User: The target is a DUF1795 domain-containing protein from Pseudomonadota, possibly just one domain of it. Its sequence is: MRKLLASLLSVFSIGAYAATEIKAPVFSLKLNGDWVAEKSDPDQFSYYSKAIDVGLTTSFVRMNAKPSDTERIANKLKEFRLAGENRAASEFNLRMTIADPIVVPFSKGHQVAYFGHDDHGRQFRYVGLVFPDKTINVYAESKTRSQGELEKIFNDLLKGLSFQ

The starting design is a 68-residue minibinder: EEEERRRRLRRRRREKYDNGEFFYDPKLDELFLQLIANGMDGKSIDELYDEAEDLEVEEEEKEEKKKK

Computed backbone of the complex, before any changes:
Amino acid sequence: MRKLLASLLSVFSIGAYAATEIKAPVFSLKLNGDWVAEKSDPDQFSYYSKAIDVGLTTSFVRMNAKPSDTERIANKLKEFRLAGENRAASEFNLRMTIADPIVVPFSKGHQVAYFGHDDHGRQFRYVGLVFPDKTINVYAESKTRSQGELEKIFNDLLKGLSFQ
Amino acid sequence: EEEERRRRLRRRRREKYDNGEFFYDPKLDELFLQLIANGMDGKSIDELYDEAEDLEVEEEEKEEKKKK
């Protein structure tokens, strides 16, 4: 669902009000709360909420794959994401626990999801949405939120996600 | 020479993390997906990871030249 009217309402804010919608070519993400942009790269959107101490990063890649390939691509992305988490943890001298790595179909493709934590208190959650013509990545992390808190926050964030 | 470039990349990632940047950097995911979309499906995850890192090093080197 496109939310063009919501972005116009943000223009009329005064004082402490801010625009809280990520608008990318292939998706939009409506953010509720005190989210502040940390990066202005056109392909990558990083936001931070001080009130809840959560970092949110989204990105997308345009692709030209067949609908029949989305499961295979999602499985490879899952493997790559797990390898990347473990390699980065080794580089940062962290012990990492990753849970429930799954690939699940949805109407337009396949999604990759997992969550986890490290031994320095960082919690994280990831979803990757693999369509034939694009992939959308969403990742949340916090050094202070619990597993259950971040799960609720992440699921609420995803409710604001719209794509074409 | 390639090993040394990768060490520099990993060092820069660690420095960014130590300076309070997020743990997750989606750049490698983007490069990986581009490799898959361009038909490099037969390679192992380790090979694809190394290739994605090589591409990231190339992009960072271009950005450094652009800033000079």

What is the site like?

Reply: It spans a sheet of strands and an adjoining helical stretch, mixing hydrophobic residues such as target F80 and F92 with charged ones such as E38, R81, R87, E91 and E141. The binder meets it with three helices and the loops between them. All structures and outcomes here are computed predictions, not measurements.

User: Is the Y49F variant likely to gain or lose affinity?

Reply: Likely to lose it. Binder Y49, in the third helix, rests against target F80, G84 and R87. Phenylalanine keeps those contacts and adds A83, so the contacts don't explain the loss, though the missing hydroxyl may matter.

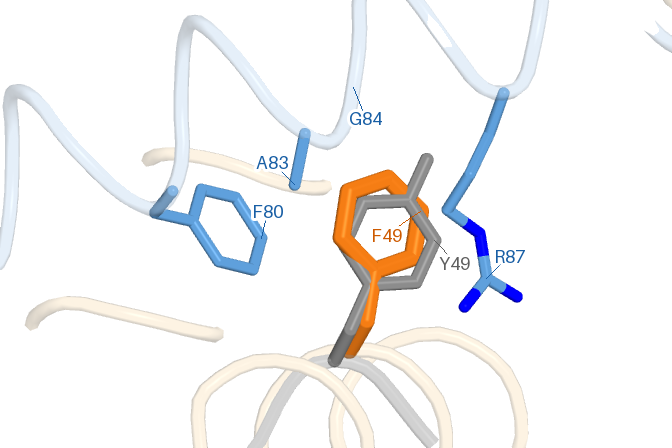
Y49F beside target F80, A83, G84 and R87, with the old side chain gray, the new one orange and target residues blue. The close-ups each come from a single predicted structure, whose polar contacts are dashed; the text follows the consensus of the predictions, so the two can differ.

User: Is F22L/F32L likely to make the binder stickier?

Reply: No, likely far less sticky, and the model cannot place it reliably. Binder F22, in the first loop, normally lies against target E38, S46, Y47, Y48, G55 and E141, while F32, in the second helix, meets K76, L77 and F80. Leucine may fill these spaces less well, but neither mutation can be blamed individually.

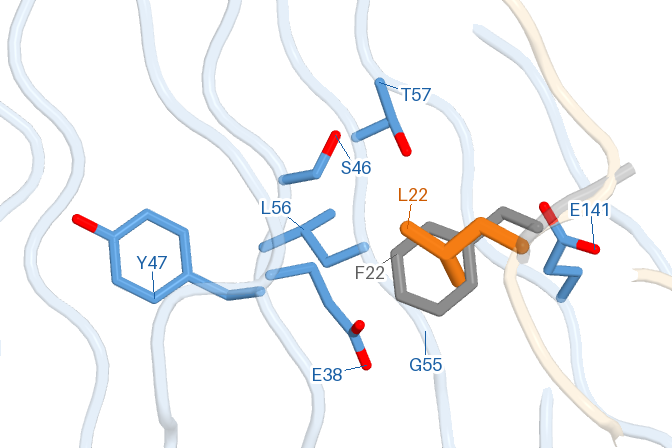
F22L near target E38, S46, Y47, G55 and E141.

User: Does D18E disrupt association with the target?

Reply: No, it is predicted to promote association, and this becomes the best design so far. Position 18, in the binder's first helix, has no lasting target contact with either residue, so contacts offer no explanation. Glutamate generally suits helices better than aspartate and might steady this one.

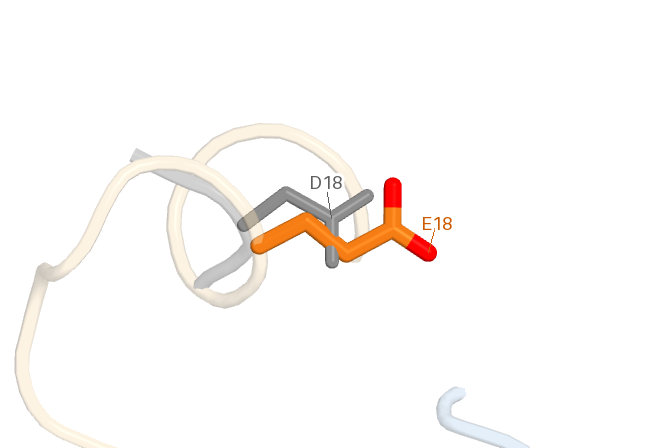
D18E, with no target residue near enough to be drawn.

User: Is P26L/A37E a better binder than the best design so far?

Reply: No, it is predicted to be much poorer. In the second helix, binder P26 sits against target Q44, T57 and S59; leucine trades T57 for D43 and adds a backbone hydrogen bond to Q44. Where A37 only grazes target M63, glutamate leans on it and hydrogen-bonds to the N64 backbone. However, binder Y24 loses its backbone hydrogen bond to target E141, and F22 loses target Y48, suggesting a disturbed loop.

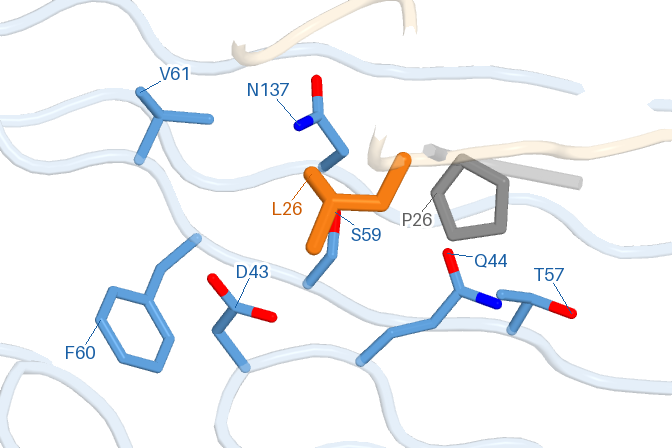
P26L near target D43, Q44, T57 and S59.

User: Does F22M/E30I weaken or strengthen the association?

Reply: Neither, by prediction, so it is not carried forward. Methionine at 22 keeps target E38, S46 and G55 but loses Y47, Y48 and E141. Isoleucine at 30, in the second helix, keeps target S59 and V61, adds D43 and Q44, and removes a negative charge near D43. A loss and a gain may be cancelling.

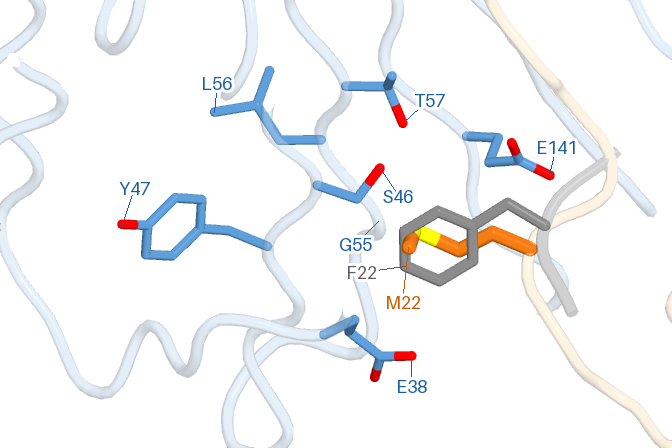
F22M near target E38, S46, G55 and E141.

User: What is the net effect of F22D on binding?

Reply: A large predicted loss. The ring's broad contact disappears, and aspartate sits near target E38 and E141, where like charges probably repel. The salt bridge from binder R10 to target E91 also goes.

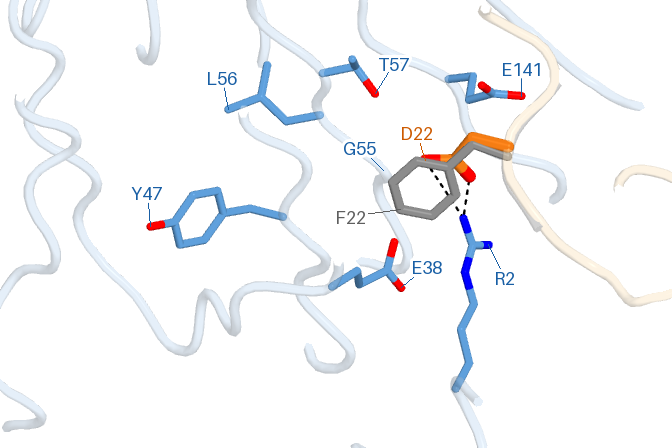
F22D near target E38, Y47, G55 and E141.

User: Should L28Y/Y49E gain or lose affinity?

Reply: It is expected to lose a great deal, and no dependable bound structure emerges. Binder L28, in the second helix, and Y49 both normally touch target F80. Enlarging one and charging the other may spoil that hydrophobic cluster, though their effects cannot be separated.

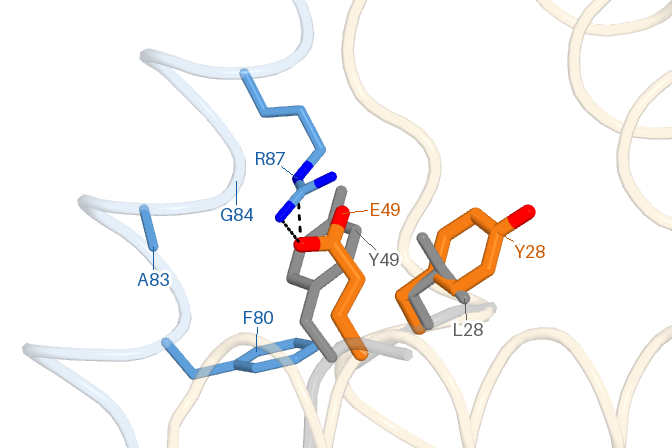
Y49E, in the L28Y/Y49E variant, near target F80, A83, G84 and R87.

User: Would E1S/R13H make the binder stickier?

Reply: Yes, likely stickier, and it joins D18E in the best design so far. Position 1 stays clear of the target. In the first helix, R13 gives up its salt bridge to target E91, and histidine rests on F92 instead. Binder R14 now pairs with E91, while R10 no longer does. Adding a ring against F92 while keeping E91 paired could explain the gain, but E1S may contribute.

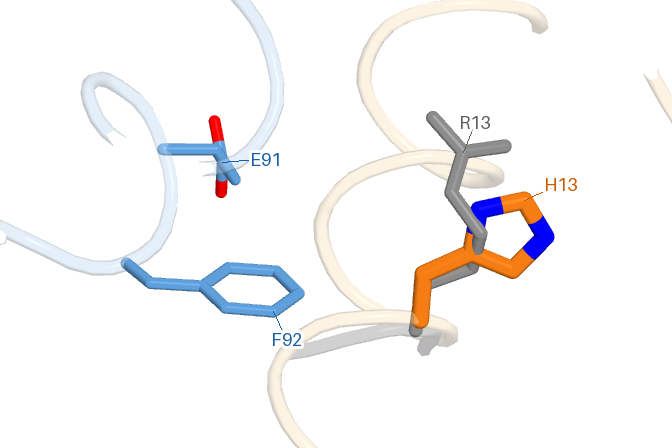
R13H near target E91 and F92.

User: Does D41S disrupt the association?

Reply: No, predicted association is about the same, and D41 stays. This binder loop residue forms a salt bridge with target R72 and a backbone hydrogen bond with K76. Serine keeps neither, which suggests they add little, perhaps because water competes for them.

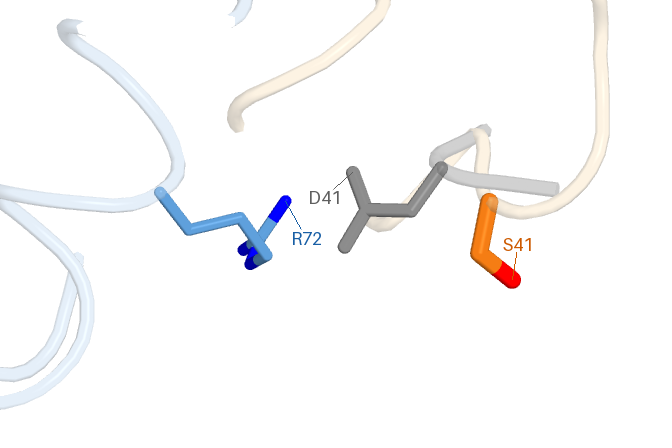
D41S near target R72.

User: Does F22D/D29E bind better than the best design so far?

Reply: No, it is modelled as a poorer binder, in a shifted position. D22 leaves the phenylalanine's site to meet target T57 and Y139 and form a salt bridge with R81. That arginine previously paired with binder D29, in the second helix; E29 instead touches target V61 and L77 and hydrogen-bonds to T135 and N137. These new contacts apparently fall short of replacing the old ones.

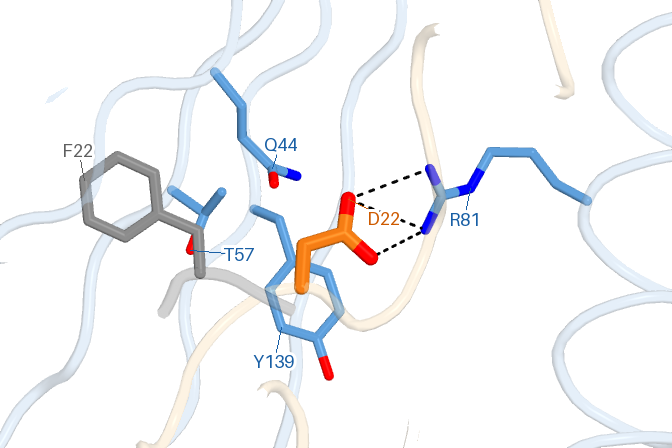
F22D near target T57, R81 and Y139, with the old binder overlaid on the new pose.

User: Does R14K/Y24I strengthen or weaken the association?

Reply: It weakens it greatly in the prediction. Lysine at 14 keeps target F92 but loses E91. Binder Y24, in the first loop, lies against target T57, R81 and Y139, with a backbone hydrogen bond to E141; isoleucine keeps only T57 and bonds to Q44 instead. Binder F22 also slips off target E38 and S46, so the tyrosine may help seat the loop, though R14K clouds that reading.

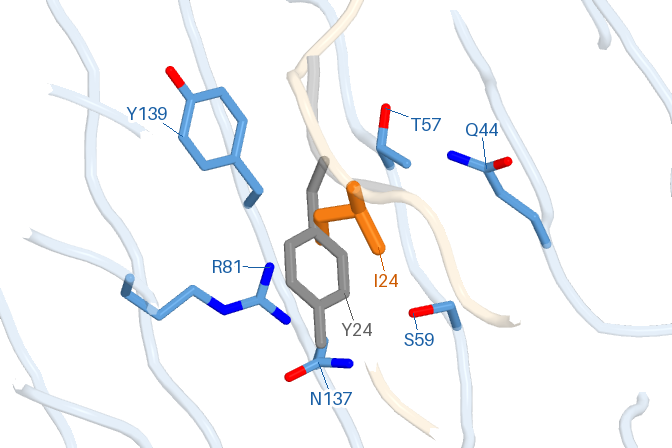
Y24I near target Q44, T57, R81 and Y139, with the old binder overlaid on the new pose.

User: What does F22D/Y24I do to binding overall?

Reply: It brings a large computed loss, and the binder shifts. D22 again moves to target T57, Y139 and R81, while I24 touches R81 and G84 without the bond to E141. Binder R14 loses target E91 too. Without these rings, the loop seems unable to hold its original place.

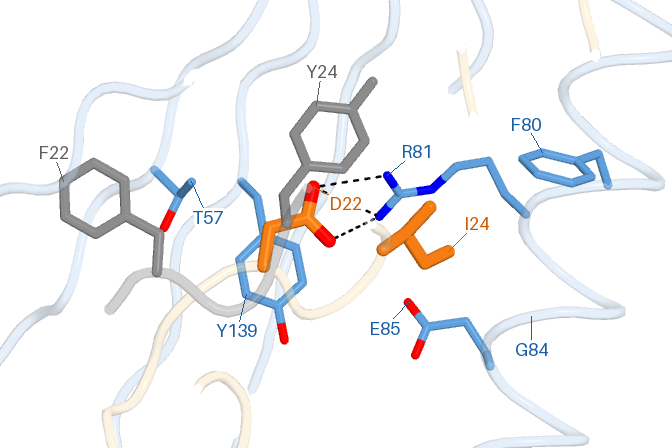
F22D/Y24I near target T57, R81, G84 and Y139, with the old binder overlaid on the new pose.

User: Is affinity likely to rise or fall with F23H/A37L?

Reply: Likely to fall. Binder F23, in the first loop, nestles among target A88, F92, L94, M96 and R122, with a backbone hydrogen bond to E141. Histidine only brushes R122, Y139 and E141, while L37 gains contact with target M63. A smaller, polar ring plausibly suits this largely hydrophobic pocket less well, although F23H is not isolated here.

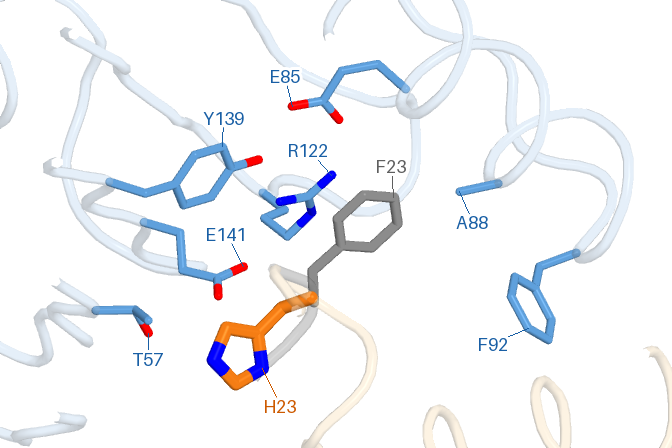
F23H near target A88, F92, R122 and E141.

User: With E1S/R13H now in place, does F22D alone make the binder stickier?

Reply: No, it is still likely far less sticky. Aspartate touches target E141, but its charge lies close to both E141 and E38, and binder E30 loses target V61. The same charge mismatch appears to apply.

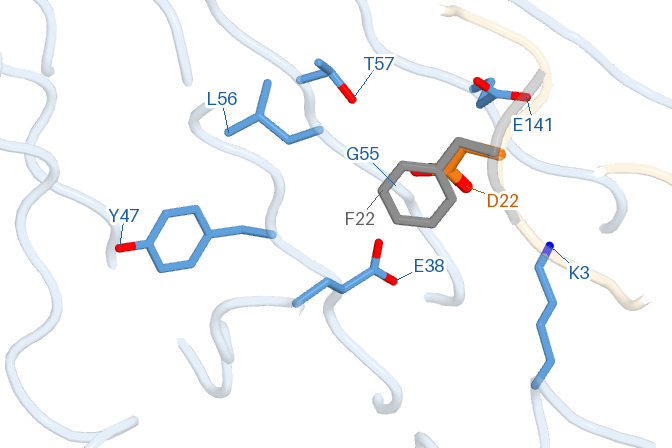
F22D near target E38, G55, T57 and E141.

User: Does E21R/F22D disrupt the association?

Reply: Yes, severely, according to the model. Position 21, in the binder's loop, makes no sustained target contact as glutamate or arginine. D22 remains against target E141, and binder F23 loses its backbone hydrogen bond there. A neighbouring positive charge does not seem to offset the aspartate.

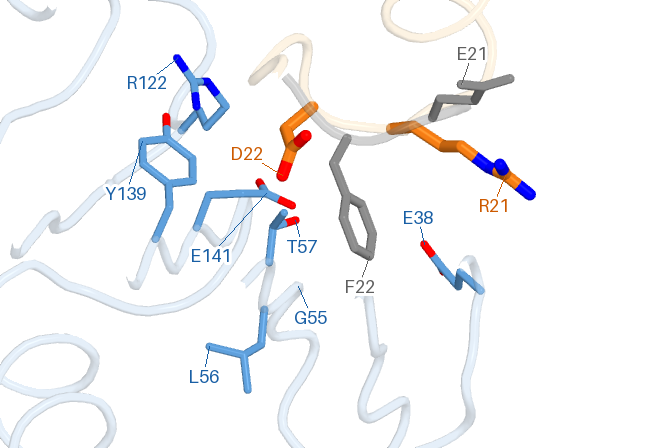
E21R/F22D near target E38, R122, Y139 and E141.

User: Is F22D/F23H a better binder than the best design so far?

Reply: No, it is expected to be far poorer. D22 hydrogen-bonds to target T57 but stays near the charge of E141, and H23 retains only F92 and R122 from the pocket. Binder residues 23 and 24 both lose their backbone bonds to target E141, suggesting a loosened loop.

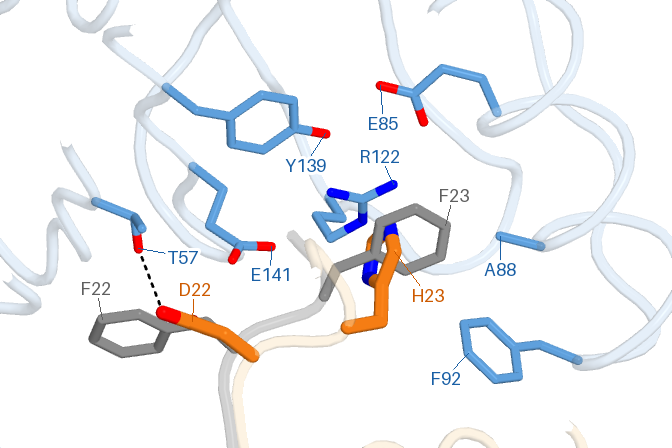
F22D/F23H near target T57, F92, R122 and E141.

User: Is the association weaker or stronger with R14K/F22D?

Reply: Much weaker, as predicted by the model. K14 still touches target E91 and F92, but swaps the salt bridge for a hydrogen bond to the E91 backbone. D22 again faces target E38 and E141. F22D alone gives a large predicted loss, so this says little about lysine.

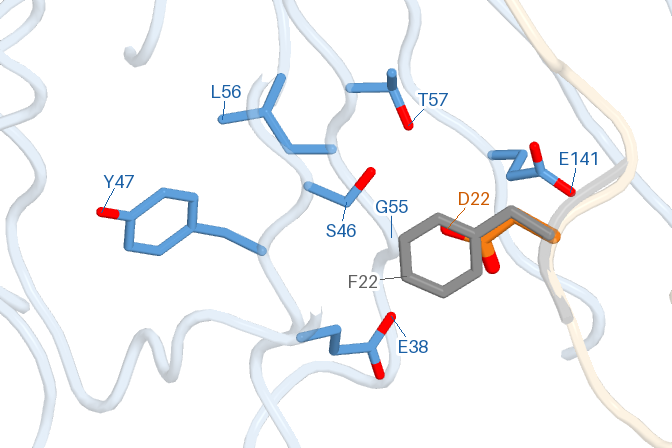
F22D near target E38, Y47, G55 and E141.

User: What is the net effect of F22P?

Reply: A predicted loss, though milder than with F22D alone. Proline makes only glancing contact with target E38, T57 and E141. It avoids the charge clash but probably cannot cover the surface the phenyl ring does, and it also constrains the backbone.

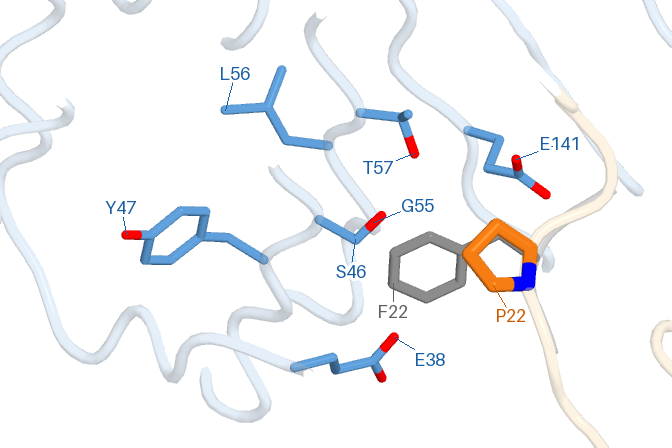
F22P near target E38, T57 and E141.

User: Is Y17L/Y24I likely to gain or lose affinity?

Reply: Likely to lose a lot. Binder Y17, in the first helix, touches target F92 and K143; leucine keeps only F92. I24 meets target R81 and Y126 but loses T57, Y139 and the bond to E141. Every variant containing Y24I fares much worse, which points to the tyrosine, although each carries a second mutation.

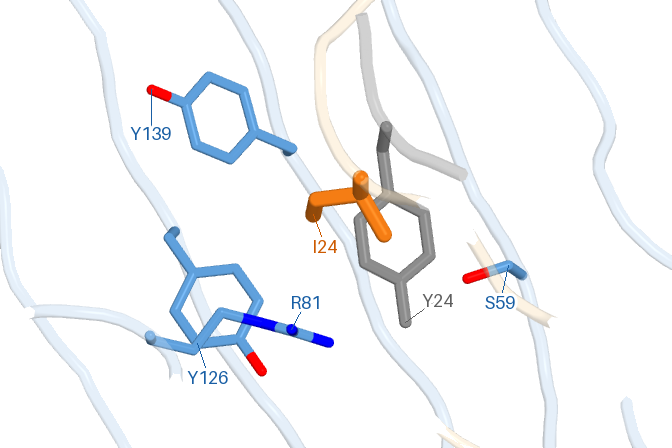
Y24I near target R81, Y126 and Y139, with the old binder overlaid on the new pose.

User: Which design is best overall?

Reply: E1S/R13H/D18E, which has a confidently modelled interface and is predicted to bind far better than the start. Its sequence is: SEEERRRRLRRRHREKYENGEFFYDPKLDELFLQLIANGMDGKSIDELYDEAEDLEVEEEEKEEKKKK

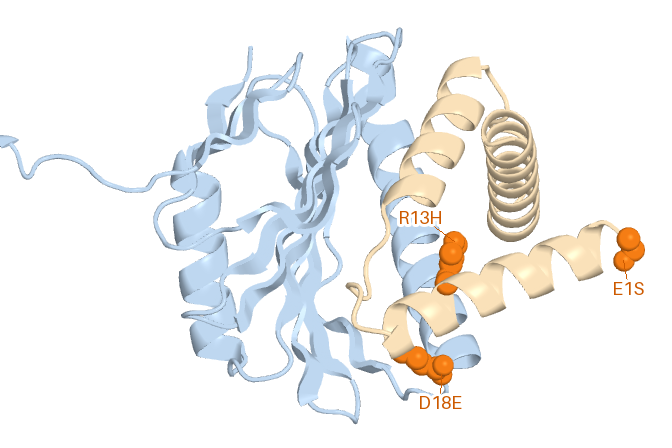
The final complex, with the target pale blue, the binder pale orange and the side chains changed by E1S/R13H/D18E as orange spheres.

User: So what does this target want from a binder?

Reply: The predictions favor an aromatic loop at binder positions 22 to 24. F22 covers the strand surface between target E38 and E141, F23 fills the pocket around F92, L94 and M96, and Y24 lies against T57, R81 and Y139. The backbones of 23 and 24 hydrogen-bond to target E141. The evidence is firmest at 22, where methionine is tolerated alongside E30I; positions 23 and 24 change only in combinations.

Around target F80, the favored design keeps hydrophobic L28, F32 and I45, with tyrosine preferred to phenylalanine at 49. Binder H13 and Y17 rest on target F92, while salt bridges link binder R14 to target E91, D29 to R81, and D46 and D50 to R87. Glutamate is favored over aspartate at 18, despite lying off the interface, and the contacts of D41 appear dispensable.

Above all, the predictions argue against aspartate at 22, beside the target's glutamates. They also discourage proline there, and trading the loop's rings for smaller side chains to gain scattered contacts elsewhere.